# Side-chain recognition in a minibinder for Competence protein A

The target was Competence protein A from Planctomycetota, or possibly one domain of it.

Target sequence: MTSAPPQSSIPSADVNHAAPVTTPGRRSRWFSQTGKAYVGIDVGEHVVRVATLRPIGRNPDDFKWAGRHQFDLPTERNQDMTPEWLDGVLETIDRRLPRCIDGDTNLTAIALPIAWTHYQTVIGTEIPQMRQRCSEMFARSVFQSPAHLSHWPVVGAHHGKPGGEDQYVIAATAEQTACQITDIVSDNGYIVQSILPHGVALVHAAESLTGIDAQCVLWLSQASALIAVRHQTGVGLTRTLPSVPDQILRLDQADRPLDAHALRPYLSEVAREFRATARYAARADMAAGSKKPILIAGPLAEIPGVDEIIATLTETPVAIWSYQGTSRPATLAKHRHRDPELVRRLDSSYAGALSLALAASRGSRRGYGR

Starting binder sequence: DYSNYALIRDPIRFRVEYEGKIYDVRIFLSPFKFKGKKYIEVKIRVKDEKGNEVASADLLFEILGDKLKLLSEISKS

A model of the two together, with the target as the first chain:
């Protein structure tokens, strides 16, 4: 097979140059940073969220949150994962994703639904065969596909194992479906840099986007939950958590939205899983981090009282993911602070998309694989 | 640096004509580090015009400065 010239989705360099703005009266091309955008596409089980970060000024780490967009995915009442349902999901993404026909370079990172990703902690000698095991698992699923894998070390996690063998997290997803989403996103004018595990994006971006030095990130949504433990040098243990039981979800009514009290039995299980994970991951490394907060993110984190319940049950401080843009102009920061509690509550569902957008900005500096 | 974690990195897709037929070629590059060494996994998938996979390869290389050392290959055609 030939290593083809870069004829992939990057015809866009010429497309991005001259027409970043078609609306009369806008001024977007007077600066060298005109036409740059970093996009995060968070493909959730039920909702796709898109966030755009744009550079401000000359500092490459200074961004504004320039855009957000979301749309619902087709769901069955029982969430049956059928080939027809999957085709509907892909068709919906293709139809509803905003098109980037002219204008800015839209460097993009994507996360797939947590439920479409298999996480497992393994010892290093198991990694070579995990690809085949995961491929067999995904071949039997609705995805009918071999797997793509990523893995990273769980530094310091030698808990109870004789000899202290190195441990790794593997993350695996369906190769064919990942390709299809990449193609759909590229065909809509985005430049896809990567597909990232959801929790990885959250942990890497957390301090930069929120100003909070957290010990972990908890992603909490109706359909999926995940914990990603922060490590001194990166991402440590990452695993899925139990999702909200259907009995609790059925209490969510338009005139009576789901509240923290109804969620308490579920949050008790989340707290128990956090404590197990913290003990597993934190033998040497997490003892010094007992003062650091848990950062909660996602749609359930927006519900008043969820943070307080988790803090009580874990005996650990909890912060709610809220975008703060640490390098914003002071004027922009003032506008953002006028209703900080409302902003904090509304930001948390976009934590994944914003984290992915930041990842895209950092990938462009590597020069890798354009 | 996110590159060690990515499921897909800088996806590459192109079409090629060979012996009068058109094929859709996809290449996935997955660099990673393990025990202080650098590696790259290269996956190649070739589909015909009907979407049937007609060839594939999974290659693992060790990165040694400016050279690649092939460590394993799983191919199907």
């Amino acid at each position: 097979m030939t290593s083809a010239p870069p004829q992939s989705s990057i015809p866009s360099a010429d497309v991005n140059h001259a027409a970043p703005v078609t609306t009369p009266g806008r001024r977007s091309r007077w600066f060298s940073q005109t036409g740059k955008a970093y996009v995060g596409i968070d493909v959730g089980e039920h909702v796709v969220r898109v966030a755009t970060l744009r550079p401000i000024g000359r500092n490459p780490d200074d961004f504004k949150w320039a855009g957000r967009h979301q749309f619902d995915l087709p769901t069955e009442r029982n969430q049956d994962m059928t080939p027809e349902w999957l085709d509907g999901v892909l068709e919906t993404i293709d139809r509803r994703l905003p098109r980037c026909i002219d204008g800015d370079t839209n460097l993009t990172a994507i996360a797939l639904p947590i439920a479409w990703t298999h996480y497992q902690t393994v010892i290093g000698t198991e990694i070579p065969q995990m690809r085949q095991r995961c491929s067999e698992m995904f071949a039997r699923s609705v995805f009918q596909s071999p797997a793509h894998l990523s893995h990273w070390p769980v530094v310091g996690a030698h808990h109870g194992k004789p000899g202290g063998e190195d441990q790794y997290v593997i993350a695996a997803t369906a190769e064919q479906t990942a390709c299809q989403i990449t193609d759909i996103v590229s065909d809509n004018g985005y430049i896809v840099q990567s597909i990232l595990p959801h929790g990885v994006a959250l942990v890497h971006a957390a301090e930069s986007l929120t100003g909070i030095d957290a010990q972990c990130v908890l992603w909490l949504s109706q359909a999926s939950a995940l914990i990603a433990v922060r490590h001194q040098t990166g991402v440590g243990l990452t695993r899925t958590l139990p999702s909200v039981p259907d009995q609790i979800l059925r209490l969510d009514q338009a005139d009576r939205p789901l509240d923290a009290h109804a969620l308490r039995p579920y949050l008790s299980e989340v707290a128990r899983e956090f404590r197990a994970t913290a003990r597993y991951a934190a033998r040497a490394d997490m003892a010094a981090g007992s003062k650091k907060p848990i950062l909660i993110a996602g749609p359930l984190a927006e519900i008043p009282g969820v943070d307080e319940i988790i803090a009580t049950l874990t005996e650990t401080p909890v912060a709610i993911w809220s975008y703060q843009g640490t390098s914003r102009p002071a004027t922009l920061a003032k506008h953002r602070h006028r209703d900080p509690e409302l902003v904090r509550r509304l930001d948390s569902s976009y934590a994944g998309a914003l984290s992915l957008a930041l990842a895209a900005s950092r990938g462009s500096r590597r020069g890798y694989g354009r | 640096d996110y590159s060690n974690y990515a499921l897909i990195r800088d996806p590459i897709r192109f079409r090629v004509e060979y012996e009068g037929k058109i094929y859709d070629v996809r290449i996935f590059l997955s660099p990673f580090k393990f025990k202080g060494k650098k590696y790259i996994e290269v996956k190649i998938r070739v589909k015909d015009e009907k979407g049937n996979e007609v060839a594939s390869a999974d290659l693992l290389f060790e990165i040694l400065g400016d050279k690649l050392k092939l460590l394993s290959e799983i191919s199907k055609s």

All structures and outcomes described here are predictions from a structural model, and none was verified by measurement.

## Round 1. R to Y at position 15 and R to Q at position 45

Predicted engagement of the target waned with R to Y at position 15 and R to Q at position 45. Binder R15, on the first strand, had made no lasting contact, whereas R45, on the third, had formed a salt bridge with target E175. Glutamine can donate hydrogen bonds but has no charge to offer a carboxylate. Losing the ion pair was a plausible cause, although the variant could not be placed reliably on the target and the tyrosine may have contributed.

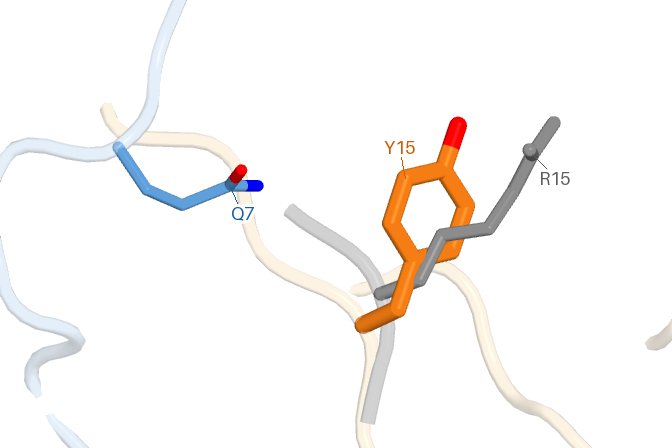
R to Y at position 15 near target Q7, with the variant laid onto the earlier pose, the old side chain in gray, the new one in orange and the target in blue. These views use one predicted model apiece and draw its polar contacts as dashes; the description keeps to bonds found in a majority of the models.

## Round 2. Y to I at position 5

With Y to I at position 5, the binder appeared in the model to underperform the incumbent, at this point the starting design. Binder Y5, in the N-terminal loop, had rested against target W152, V200, H204 and V235. Its backbone had hydrogen-bonded to S150, and it had also formed a hydrogen bond to the backbone of V235. Isoleucine lacks both the broad ring and the hydroxyl, and no dependable pose emerged. The site probably required more than hydrophobicity alone.

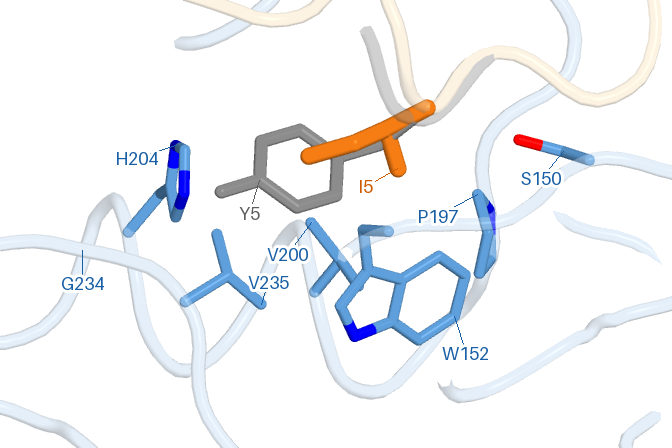
Y to I at position 5, with target S150, W152, V200, H204 and V235.

## Round 3. R to K at position 45 and A to L at position 55

The computed outcome for R to K at position 45 with A to L at position 55 was a loss against the incumbent, and the binding geometry was left uncertain. Lysine retained the charge that binder R45 had presented to target E175, but it is shorter and lacks the planar guanidinium group. Binder A55, on the fourth strand, had no persistent contact, though a larger residue there could have disturbed the fold. Either substitution might have been responsible.

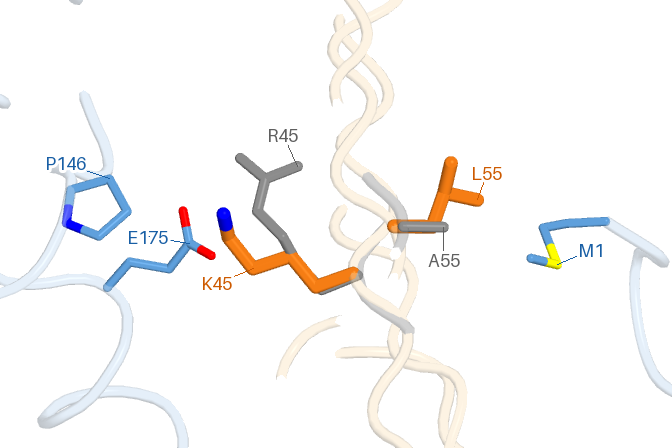
R to K at position 45 and A to L at position 55, laid onto the earlier pose, with target M1, P146 and E175.

## Round 4. L to V at position 7 and R to F at position 45

Together, L to V at position 7 and R to F at position 45 weakened predicted binding severely. Binder L7 had nestled among target L149, A171, T173, I195 and P197, while its backbone hydrogen-bonded to that of I195. The shorter valine might have underfilled this largely nonpolar site, and phenylalanine could not replace the salt bridge to target E175. With no credible pose, the two costs could not be apportioned.

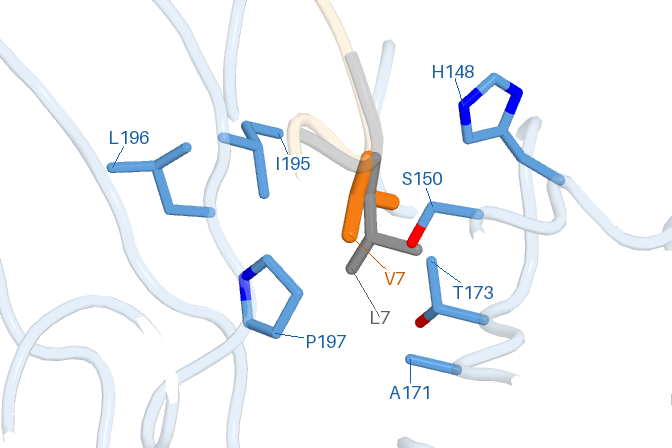
L to V at position 7, with target A171, T173, I195 and P197.

## Round 5. F to W at position 14 and P to I at position 31

Modelled engagement declined for the variant carrying F to W at position 14 and P to I at position 31. Neither of the original residues, on the binder's first and second strands, had touched the target consistently, so contacts did not explain the result. The variant had no well-defined pose. A bulkier ring or the loss of proline's backbone constraint may have altered the binder's own shape.

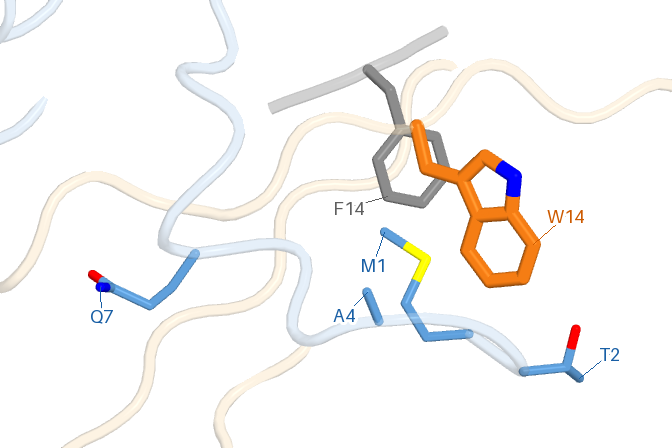
F to W at position 14, with target M1, T2, A4 and Q7.

## Round 6. Y to D at position 2

With Y to D at position 2, the binder was predicted to roughly match the incumbent. Binder Y2, near the tip of the N-terminal loop, had lain against target L196, H204, A359 and R362. The aspartate held no regular contact, the pose shifted, and binder D1 lost its salt bridge to target R366. That these losses cost so little suggested that the tip was a dispensable part of the interface. The substitution offered no advantage and was not retained.

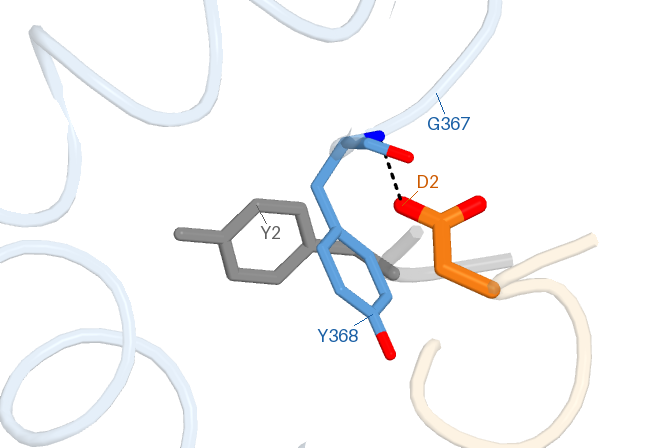
D replacing Y at position 2, with the old binder laid onto the new pose, beside target G367 and Y368.

## Round 7. D to I at position 10

For D to I at position 10, the predicted outcome relative to the incumbent was a gain. Binder D10, at the end of the N-terminal loop, had touched target G369 and shared a backbone hydrogen bond with Q193. Isoleucine kept the hydrogen bond and gave up the G369 contact. Elsewhere, binder L7 now reached target A172, and binder L60 met target P128. Removing a charge that had no salt-bridge partner may have let the binder settle more closely. This variant became the incumbent.

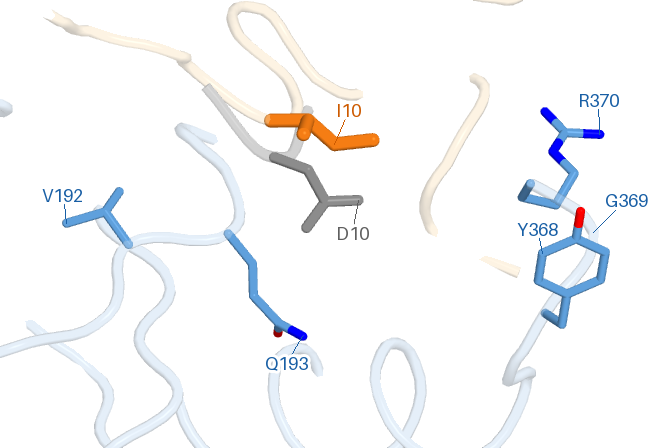
D to I at position 10, with target V192, Q193 and G369.

## Round 8. I to K at position 8

The substitution of I to K at position 8 sharply weakened computed binding. Binder I8 had pressed against target H148, A178 and I195, with its backbone hydrogen-bonded to that of I195. The lysine variant yielded no trustworthy pose. Burying an ammonium group on this mostly nonpolar surface would carry a high desolvation cost, which probably accounted for the loss.

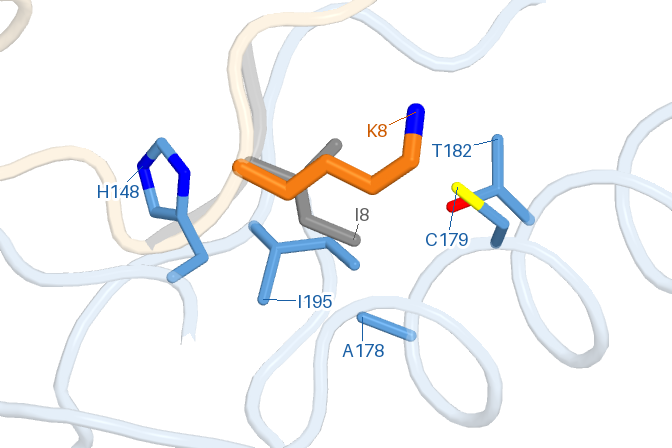
I to K at position 8, with target H148, A178, C179, T182 and I195.

## Round 9. F to Q at position 34

Predicted engagement persisted essentially unchanged after F to Q at position 34. Binder F34, on the second strand, had spread across target G124, T125, E126, I127 and Y168, whereas glutamine touched only I127. This patch, largely a loop, seemed to contribute little despite its breadth, perhaps because it lay at an exposed edge where a polar residue could remain hydrated. The incumbent kept its phenylalanine.

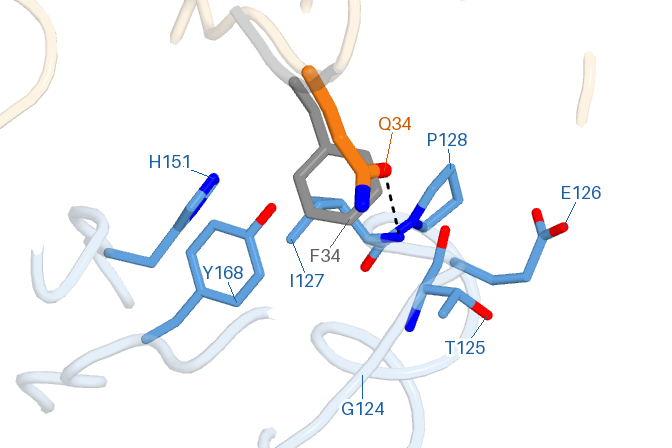
F to Q at position 34, with target G124, T125, E126, I127 and Y168.

## Round 10. A to I at position 6

With A to I at position 6, the binder appeared to outbind the incumbent by a wide predicted margin. The methyl group of binder A6 had left it only grazing target L149, S150, S194, I195 and L196. Isoleucine made firm contact with S194 and L196. Binder I8 also exchanged target A178 for T173, and binder R45 came to lie against target E175.

The larger side chain probably covered surface that alanine had left open. Its β-branching may also have favored an extended backbone beside the hydrogen bonds to target I195. The substitution was carried forward along with I10.

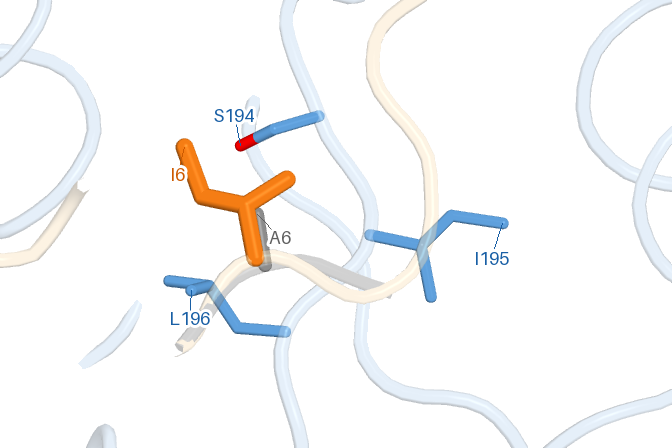
A to I at position 6, with target S194, I195 and L196.

## Round 11. F to L at position 34 and R to H at position 45

Set against the incumbent, F to L at position 34 with R to H at position 45 gave a large computed loss, and no pose could be assigned with confidence. Binder F34 had covered target T125 through P128 and Y168. Binder R45 had leaned on target P146 and E175 while forming its salt bridge to the latter. Histidine is shorter than arginine and mostly uncharged at neutral pH. Because position 34 had tolerated glutamine, suspicion fell more on the histidine, although leucine was never tested alone.

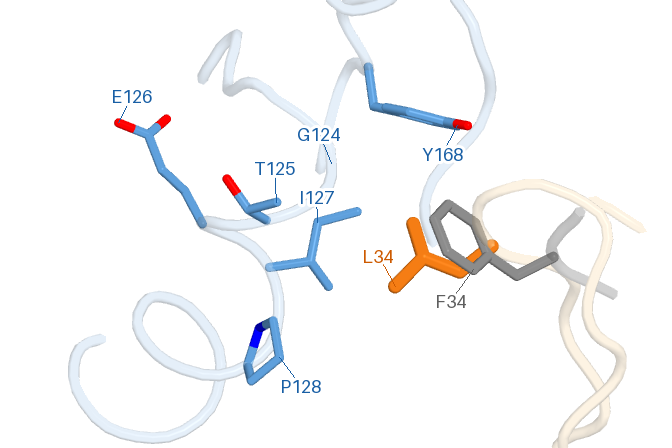
F to L at position 34, with target T125, E126, I127, P128 and Y168.

## Round 12. L to A at position 7 and R to K at position 26

Combining L to A at position 7 with R to K at position 26 greatly weakened predicted binding and left the pose unresolved. Binder L7 had occupied the site lined by target L149, A171, A172, T173, I195 and P197, much of which alanine would leave empty. Binder R26, on the second strand, had formed a salt bridge with target D183, which lysine might preserve only with altered geometry. The result echoed the earlier loss with valine at position 7, but neither round isolated that position.

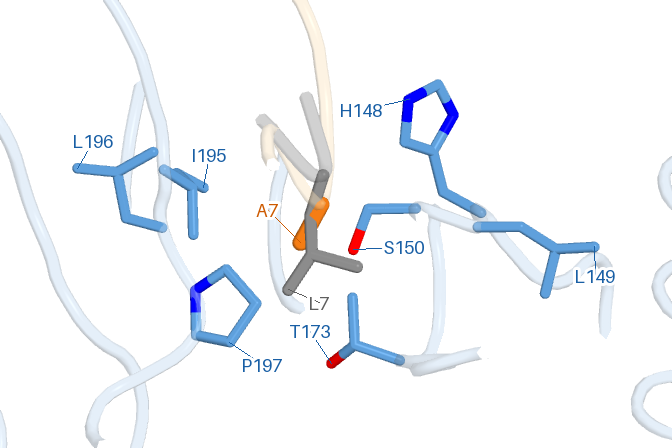
L to A at position 7, with target L149, T173, I195 and P197.

## Round 13. R to V at position 9

Engagement by the variant with R to V at position 9 waned in the model. Binder R9, in the N-terminal loop, had only brushed target Q193 and S194, and valine made no sustained contact. Although binder I8 regained target A178, binder Y5 lost its hydrogen bond to the backbone of target V235, and binder I10 lost its backbone bond to target Q193. The cost thus seemed indirect, arising from a change in how the loop was seated.

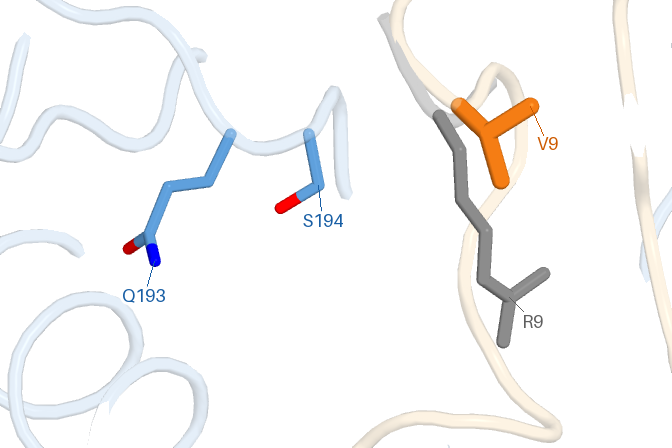
R to V at position 9, with target Q193 and S194.

## Round 14. N to S at position 4 and I to F at position 8

With N to S at position 4 and I to F at position 8, the binder was expected to outbind the incumbent. Binder S4, like the asparagine before it, only skimmed target S150 and H151. Binder F8 kept the contacts with target H148 and I195, including the backbone hydrogen bond, and exchanged T173 for the helical residues A178, C179 and T182. Binder I10 lost its contact and backbone bond with target Q193, and binder K43 lost its hydrogen bond to the backbone of target A147.

Wider nonpolar coverage by the ring plausibly outweighed those losses, consistent with the poor result for lysine at this position. A contribution from the serine could not be excluded, and both substitutions were kept.

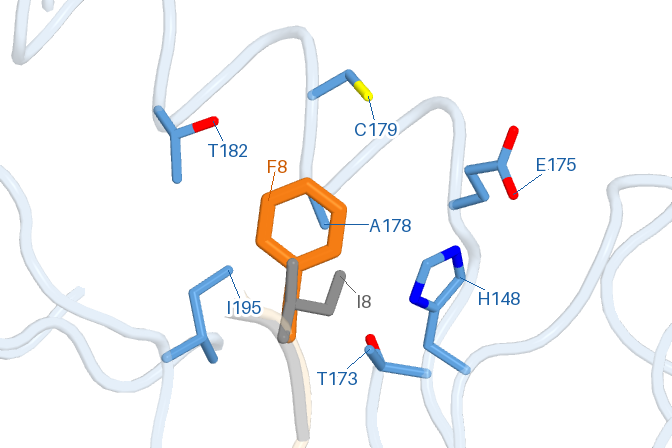
I to F at position 8, with target H148, T173, A178, C179, T182 and I195.

## The resulting design and the target's preferences

The best design overall carried N to S at position 4, A to I at position 6, I to F at position 8 and D to I at position 10. It was predicted to bind far better than the starting design, with a confidently modelled interface.

Final binder sequence: DYSSYILFRIPIRFRVEYEGKIYDVRIFLSPFKFKGKKYIEVKIRVKDEKGNEVASADLLFEILGDKLKLLSEISKS

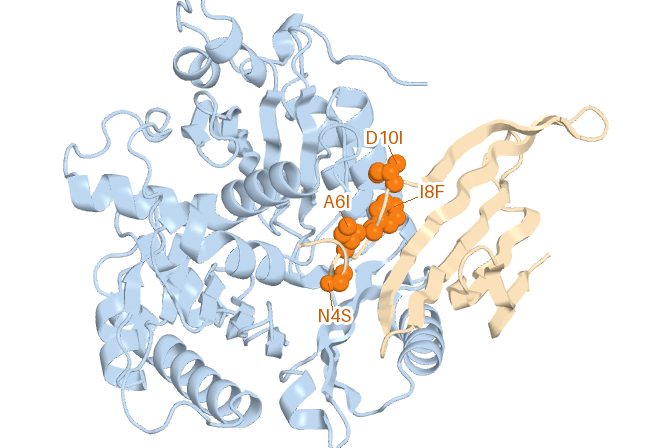
The final complex, with the target in pale blue, the binder in pale orange and the side chains that differ from the start as orange spheres.

The predictions favored a hydrophobic N-terminal loop, held by backbone hydrogen bonds from binder positions 7 and 8 to target I195. They preferred tyrosine at position 5 against target W152, V200, H204 and V235, and isoleucine at position 6 over S194 and L196. Position 10 did better with isoleucine, which finally rested on target T182 and V192. Paired substitutions supported, less directly, leucine at position 7 and phenylalanine at position 8.

On the binder's strands, the predictions favored keeping R45 opposite target E175 and, more tentatively, R26 opposite target D183, although neither arginine was replaced on its own. Binder positions 2 and 34 each tolerated a polar replacement despite their broad contacts. The changes to avoid, by these predictions, were isoleucine at position 5, a smaller residue at position 7, a positive charge at position 8 and valine at position 9.